Designing a minibinder against a Synechococcales thioesterase domain-containing protein

The starting design is a 65-residue minibinder that lays its first strand alongside a strand of the target, a thioesterase domain-containing protein from Synechococcales, and rests its third helix against a target helix.

Target sequence: MQDKLTDSVTPQPWRLCKRVLPQHTDHAGVMWHGAYVAWLEEARVEALAAAGLSYSAMATMGVEMPVVAMNLEYRRSIRHGDQIVLESHCGSQSGVRWPWRSCFLLDGLVMAEARVELVILGRGRLLRQPPEAVRPALSALQGGPSNTLE

Starting binder: SNIADLVGVEPRIHMFFPPTEDMTEAEARSVAETVLRILGYDADTRFDVELERLPDRGLVTIRVR

A model of the two together, with the target as the first chain:
């Protein structure tokens, strides 16, 4: 049995499965920009909760993770009724920034890609290192979901 | 922006479109207002929007001031 650390294997992505509803679209039935951004946030929130740290728990600790940069690249229109899998990875910390990379997939086809950069605030101050209490969840976030769930 | 003041960083959003997409300045500004609000910026956040046509794509840049 191979040791997971010795394989050149990309971690499993965090997955958010969504059906496009009329509320997500413009009058032509095409998914609008706000829906992409809202789904990216939902993906981060759900992944972090699955990694053991809800956003409500972070708020209680005075910890925030605001977005300070985003690149969003549209390739193909997403339409009402499409079943999208939004796959995401939390990358390596670069300076004070935490990268979150995502792909919007329709039947395996990349419809859009995103890179989001977050920073960590503790009680309104920019932190170079996350508080000790949140570090296990951030490490789990970077490692991807366990094989026991979807 | 409250987030920009707190962290001392000028947040930036880049949105890349296929070359066949058109967007007016008014549309880009409306999109920027919506995107910034979803990202948690206050409604009175100051920002600039720039539209560029690159050789292989369109680009909207949103810079929070």
């Amino acid at each position: 049995m191979q040791d997971k650390l010795t394989d050149s294997v990309t971690p499993q992505p965090w997955r958010l499965c969504k059906r496009v509803l009329p509320q997500h679209t413009d009058h032509a039935g095409v998914m609008w920009h706000g829906a992409y951004v809202a789904w990216l946030e939902e993906a981060r929130v759900e992944a972090l909760a699955a990694a053991g740290l809800s956003y409500s728990a972070m708020a209680t600790m005075g910890v925030e993770m605001p977005v300070v940069a985003m690149n969003l690249e549209y390739r193909r229109s997403i339409r009402h009724g499409d079943q999208i899998v939004l796959e995401s990875h939390c990358g390596s910390q670069s300076g004070v920034r935490w990268p979150w990379r995502s792909c919007f997939l329709l039947d395996g086809l990349v419809m859009a890609e995103a890179r989001v950069e977050l920073v960590i605030l503790g009680r309104g101050r920019l932190l170079r290192q996350p508080p000790e209490a949140v570090r296990p969840a951030l490490s789990a976030l970077q490692g991807g979901p366990s094989n026991t769930l979807e | 922006s409250n987030i920009a003041d707190l962290v001392g960083v000028e947040p930036r959003i880049h949105m890349f479109f296929p070359p066949t997409e058109d967007m007016t300045e008014a549309e880009a500004r409306s999109v920027a207002e919506t995107v910034l609000r979803i990202l948690g910026y206050d409604a009175d956040t100051r920002f600039d929007v720039e539209l560029e046509r690159l050789p292989d794509r369109g680009l909207v840049t949103i810079r929070v001031r």

Binder R12, H14 and F16 make backbone hydrogen bonds along the target strand from V68 to Y74. Binder V31, T34, V35, I38 and L39 cover the area around target H33 and V37, and binder Y41 hydrogen-bonds to the backbone of target V67. Below, target residues are always marked as such, and all others are the binder's. Every structure and outcome is computed, not measured, with each effect reflecting how a predicted interface scores.

Problem: What does P11N+Y41D do to the starting design?

Solution: Predicted affinity decreases. N11 touches target V68 as proline does, but D41 loses the bond to target V67, and R12 loses its backbone bond to target V68. Aspartate may be too short to replace tyrosine, though the two substitutions are not separated.

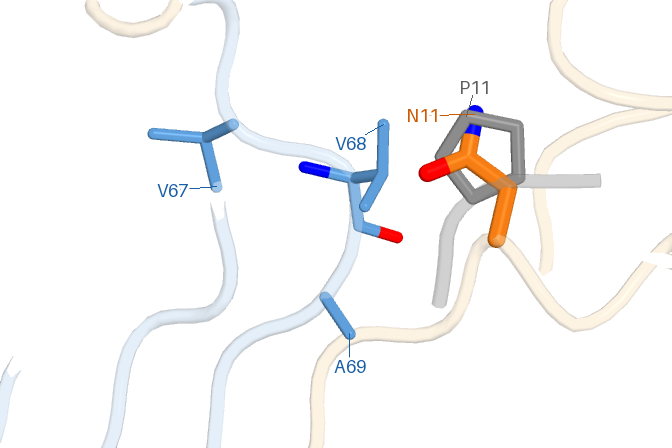
P11N beside target V67, V68 and A69, with the old side chain gray, the new one orange and target residues blue. Here and below, any dashes link polar atoms that lie close in one sampled model; the text goes by what most predictions agree on, which may be fewer bonds.

Problem: How does P11F+F17G compare with the start?

Solution: It scores above the start and becomes the running best. F11 spreads across target V67, V68, A69 and M70, while G17 gives up target H33 and Y74. The binder shifts, so that R12 pairs with target M70 and L72. The ring's broader nonpolar contact plausibly outweighs the loss, but either substitution could contribute.

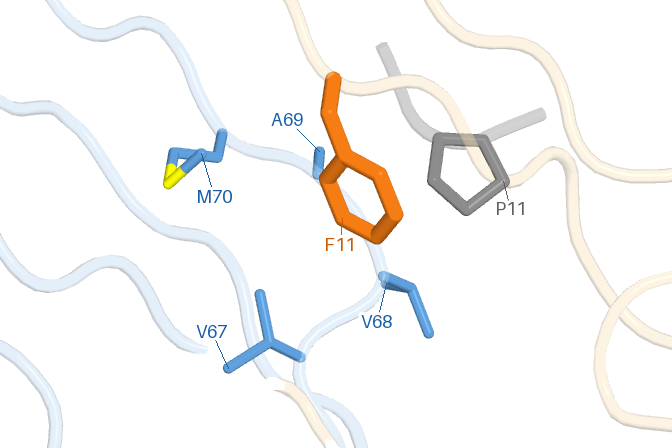
P11F with target V67 to M70, the old binder laid onto the new pose.

Problem: What follows from F11I+R12E?

Solution: Predicted affinity is about level, and the running best stays. I11 retains only target M70, while E12 preserves the backbone pairing and adds a hydrogen bond to target N71. The loss and gain may cancel.

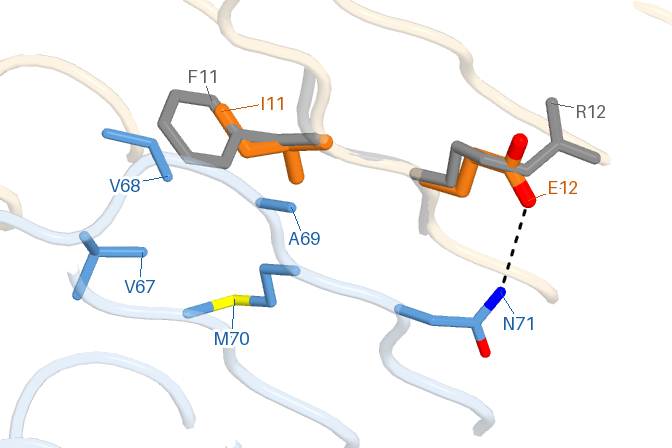
F11I+R12E with target V67 to N71.

Problem: How does V9Y+M15I+Y41K fare?

Solution: This mutant scores far below the running best. Beforehand, V9 touches target V68, M15 touches target Y74 and Y41 bonds to target V67. Afterwards the binder cannot be placed reliably, so neither new contacts nor a single cause can be identified.

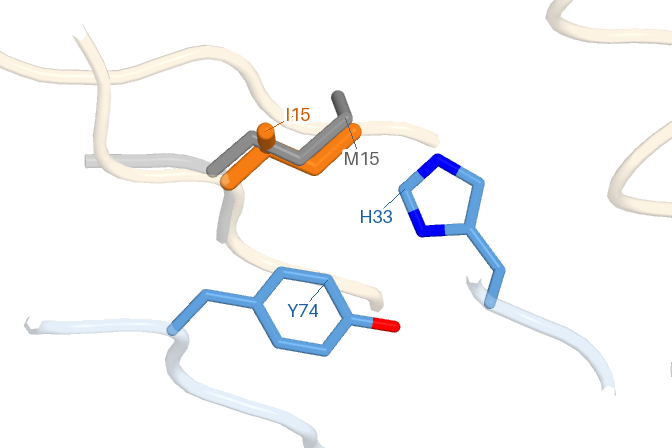
M15I with target H33 and Y74.

Problem: Does L39I, in the third helix, change the prediction?

Solution: It makes little difference, and leucine stays. Isoleucine keeps target V37 and V67 and adds target M70, suggesting that this nonpolar patch accepts either shape.

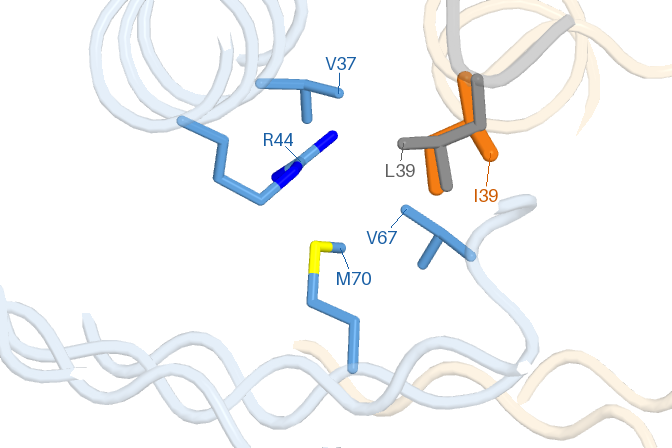
L39I among target V37, R44, V67 and M70.

Problem: What is the effect of M15R+R37L?

Solution: The predicted effect is neutral, and neither substitution is kept. R15 still lies against target Y74, perhaps because arginine's long stem can stand in for methionine. Position 37 has no lasting target contact in either form.

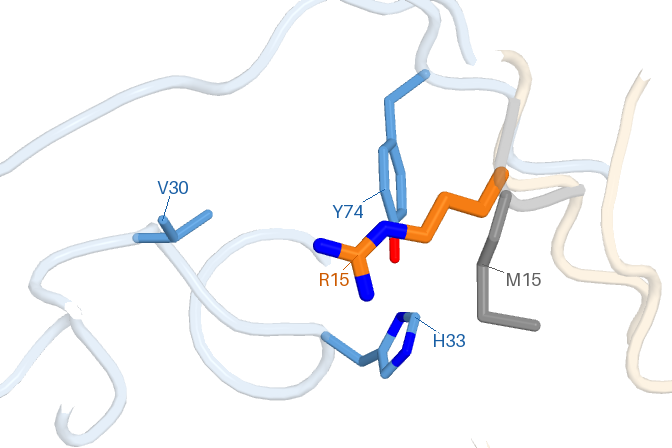
M15R near target V30, H33 and Y74.

Problem: What happens with V31F in the third helix?

Solution: The modelled interaction gets weaker. Both side chains rest on target H33, and I13 even gains target M70, so the contacts do not explain the drop. The ring may be too bulky here.

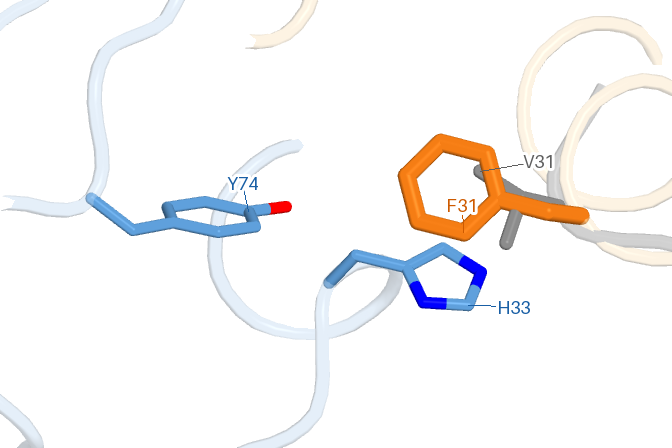
V31F with target H33 and Y74.

Problem: How does P19Q, in the second helix, compare?

Solution: Predicted affinity increases, and P19Q is carried forward. Neither residue holds a stable target contact at this stage. Elsewhere, R12 gains a hydrogen bond to target N71 and I13 meets target L72, while H14 and F16 lose backbone bonds to target Y74. Removing a rigid proline may let the nearby strand settle differently.

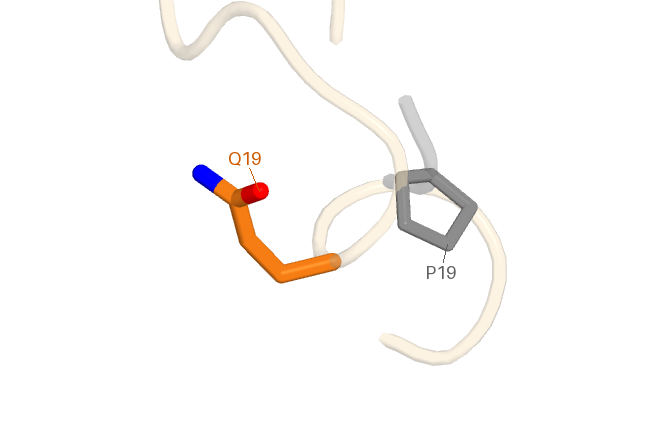
P19Q, the old binder laid onto the new pose, with no target residue near enough to draw.

Problem: What does L39Y+Y41F do?

Solution: It is expected to reduce affinity. Y39 keeps target V37 and V67 and adds target M70, but F41 only grazes target V67, and R12 loses target N71. Phenylalanine lacks the hydroxyl needed for tyrosine's bond to the target backbone. That is a likely cost, although extra bulk at 39 could also matter.

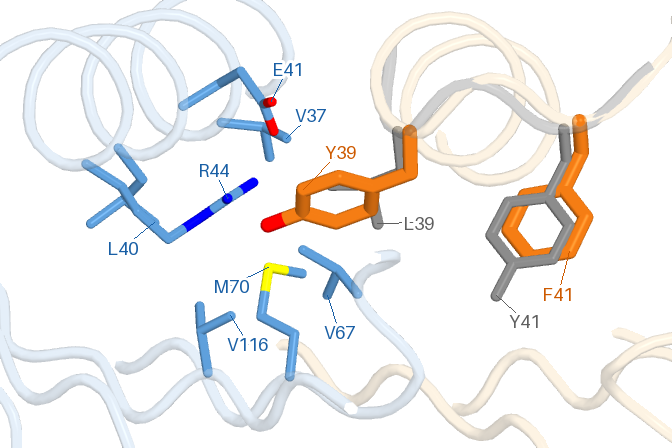
L39Y+Y41F amid target residues including V37, E41, V67 and M70.

Problem: What comes of E10D in the first strand?

Solution: Predicted affinity decreases sharply. Position 10 keeps its backbone bonds to target V68 and M70, yet L6, G8 and V9 lose target L126, R97 and V68, respectively. Aspartate generally suits strands less well than glutamate and may unsettle the preceding stretch.

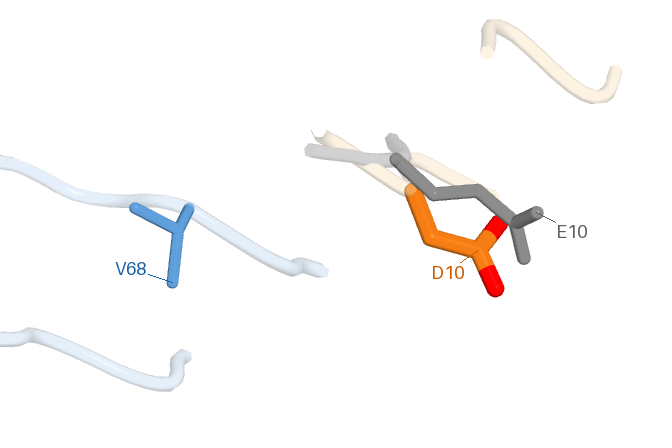
E10D beside target V68.

Problem: Where does V31H rank?

Solution: It scores below the running best. H31 stays against target H33 and adds a hydrogen bond to it. Backbone bonds to target Y74 return, but R12 loses its bond to target N71 and I13 leaves target L72. Together with V31F, this suggests that rings fit less well here than valine.

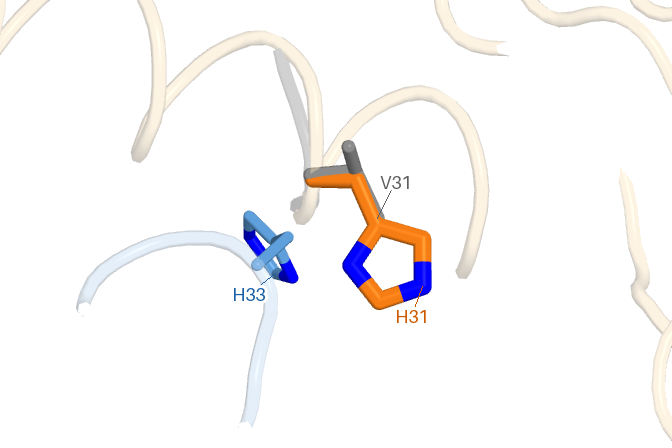
V31H beside target H33.

Problem: What results from G8A+I13Y+Y41I?

Solution: The modelled interaction gets much weaker. A8 loses the backbone bond to target R97 and only brushes target V68. Y13 keeps target Y74 but not target L72, and I41 gives up the bond to target V67. With several sites disturbed together, no one substitution can be blamed.

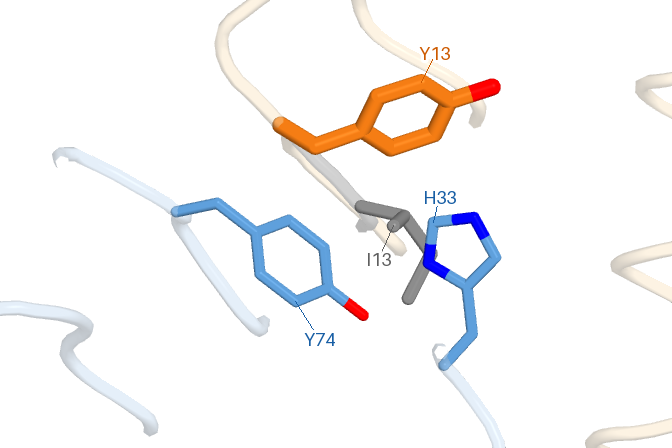
I13Y with target H33 and Y74, the old binder laid onto the new pose.

Problem: Does the loop substitution D42P matter?

Solution: Predicted affinity is essentially unchanged, and D42 stays. Neither residue engages the target consistently, and the loop appears to tolerate proline.

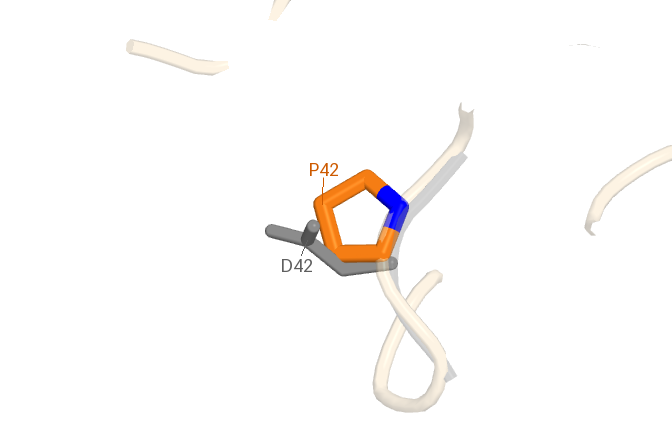
D42P, with no target residue near enough to draw.

Problem: What does F11I do alone?

Solution: The predicted effect is negative. Isoleucine holds target M70 but abandons target V67, V68 and A69, and R12 loses target N71. It probably covers too little of this surface. R12E may have compensated in the earlier pair, though that mutant also lacks P19Q.

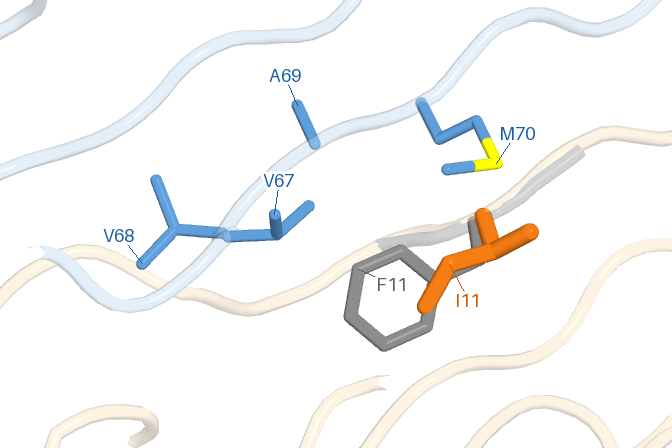
F11I with target V67 to M70.

Problem: How does G8P+P18E+A28L fare?

Solution: This mutant is expected to enhance affinity and becomes the running best. P8 preserves the backbone bond to target R97, while helical positions 18 and 28 have no persistent target contact before or after. I3 gains target P66, I13 gains target M70 and H14 pairs with target Y74, although some contacts go, including L6 with target L126. Proline may stiffen the loop usefully, but the credit belongs to the set.

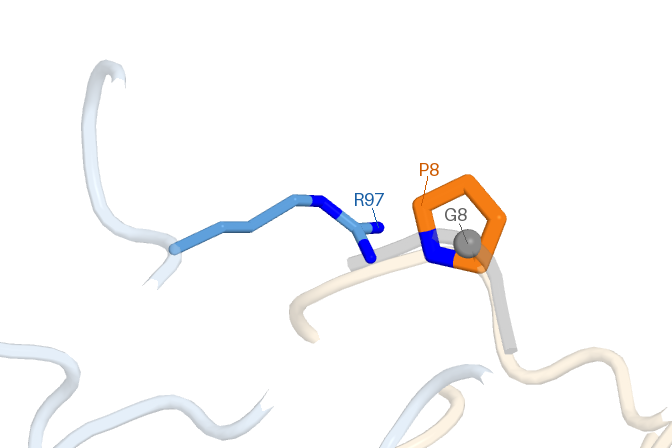
G8P beside target R97.

Problem: What is the effect of E10M+I38L?

Solution: It scores about level with the running best and is not kept. M10 retains the backbone bonds to target V68 and M70, so strand compatibility seems more important here than charge. L38 keeps target G34 and V37 while losing target A38.

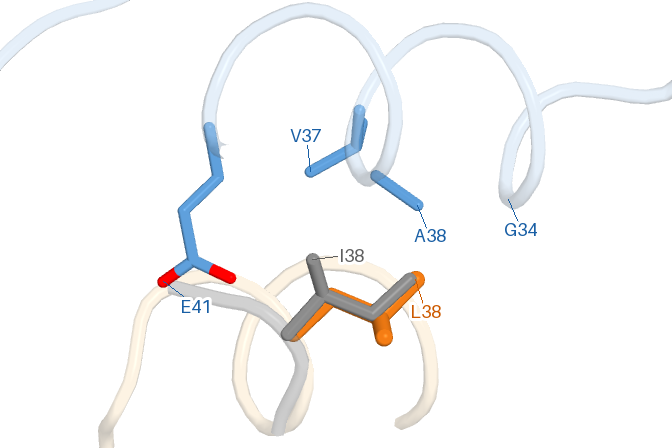
I38L with target G34, V37, A38 and E41.

Problem: How does F11L compare?

Solution: The modelled interaction is about as strong, and F11 stays. Leucine covers target A69 and M70 but not target V67 or V68, while L6 gains target L126 and V35 gains target V37. An aromatic ring thus seems optional. Leucine branches farther from the backbone than isoleucine and may fit better, though the two are tested in different backgrounds.

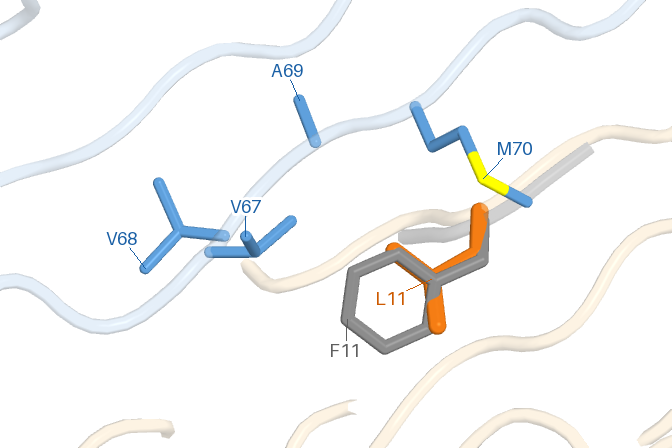
F11L with target V67 to M70.

The best design overall carries G8P+P11F+F17G+P18E+P19Q+A28L. It scores far above the start, and its interface is predicted with confidence.

Final binder: SNIADLVPVEFRIHMFGEQTEDMTEAELRSVAETVLRILGYDADTRFDVELERLPDRGLVTIRVR

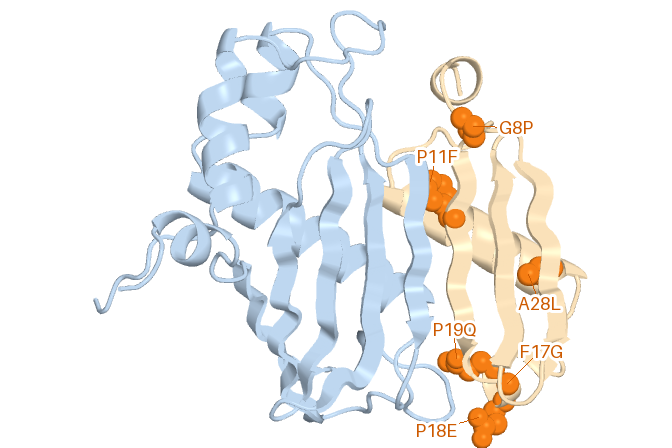
The whole final complex, with the target pale blue, the binder pale orange and side chains that differ from the start as orange spheres.

The predictions favor a binder strand that pairs with target V68 to Y74 through the backbones of positions 10, 12 and 14, with glutamate or methionine at 10. Nonpolar side chains reinforce the pairing: phenylalanine or leucine at 11 over target A69 and M70, and I13, M15 and F16 around target Y74, with arginine also tolerated at 15. Proline or glycine at 8 keeps a backbone bond to target R97, and glutamine is preferred to proline at 19.

Against the target helix, the predictions favor a small valine at 31 and leucine or isoleucine at 38 and 39, followed by tyrosine at 41 to bond with the backbone of target V67. They argue against aspartate at 10, isoleucine alone at 11 and rings at 31. Replacing Y41 also looks risky: every mutant that does so scores lower, although each carries other substitutions too.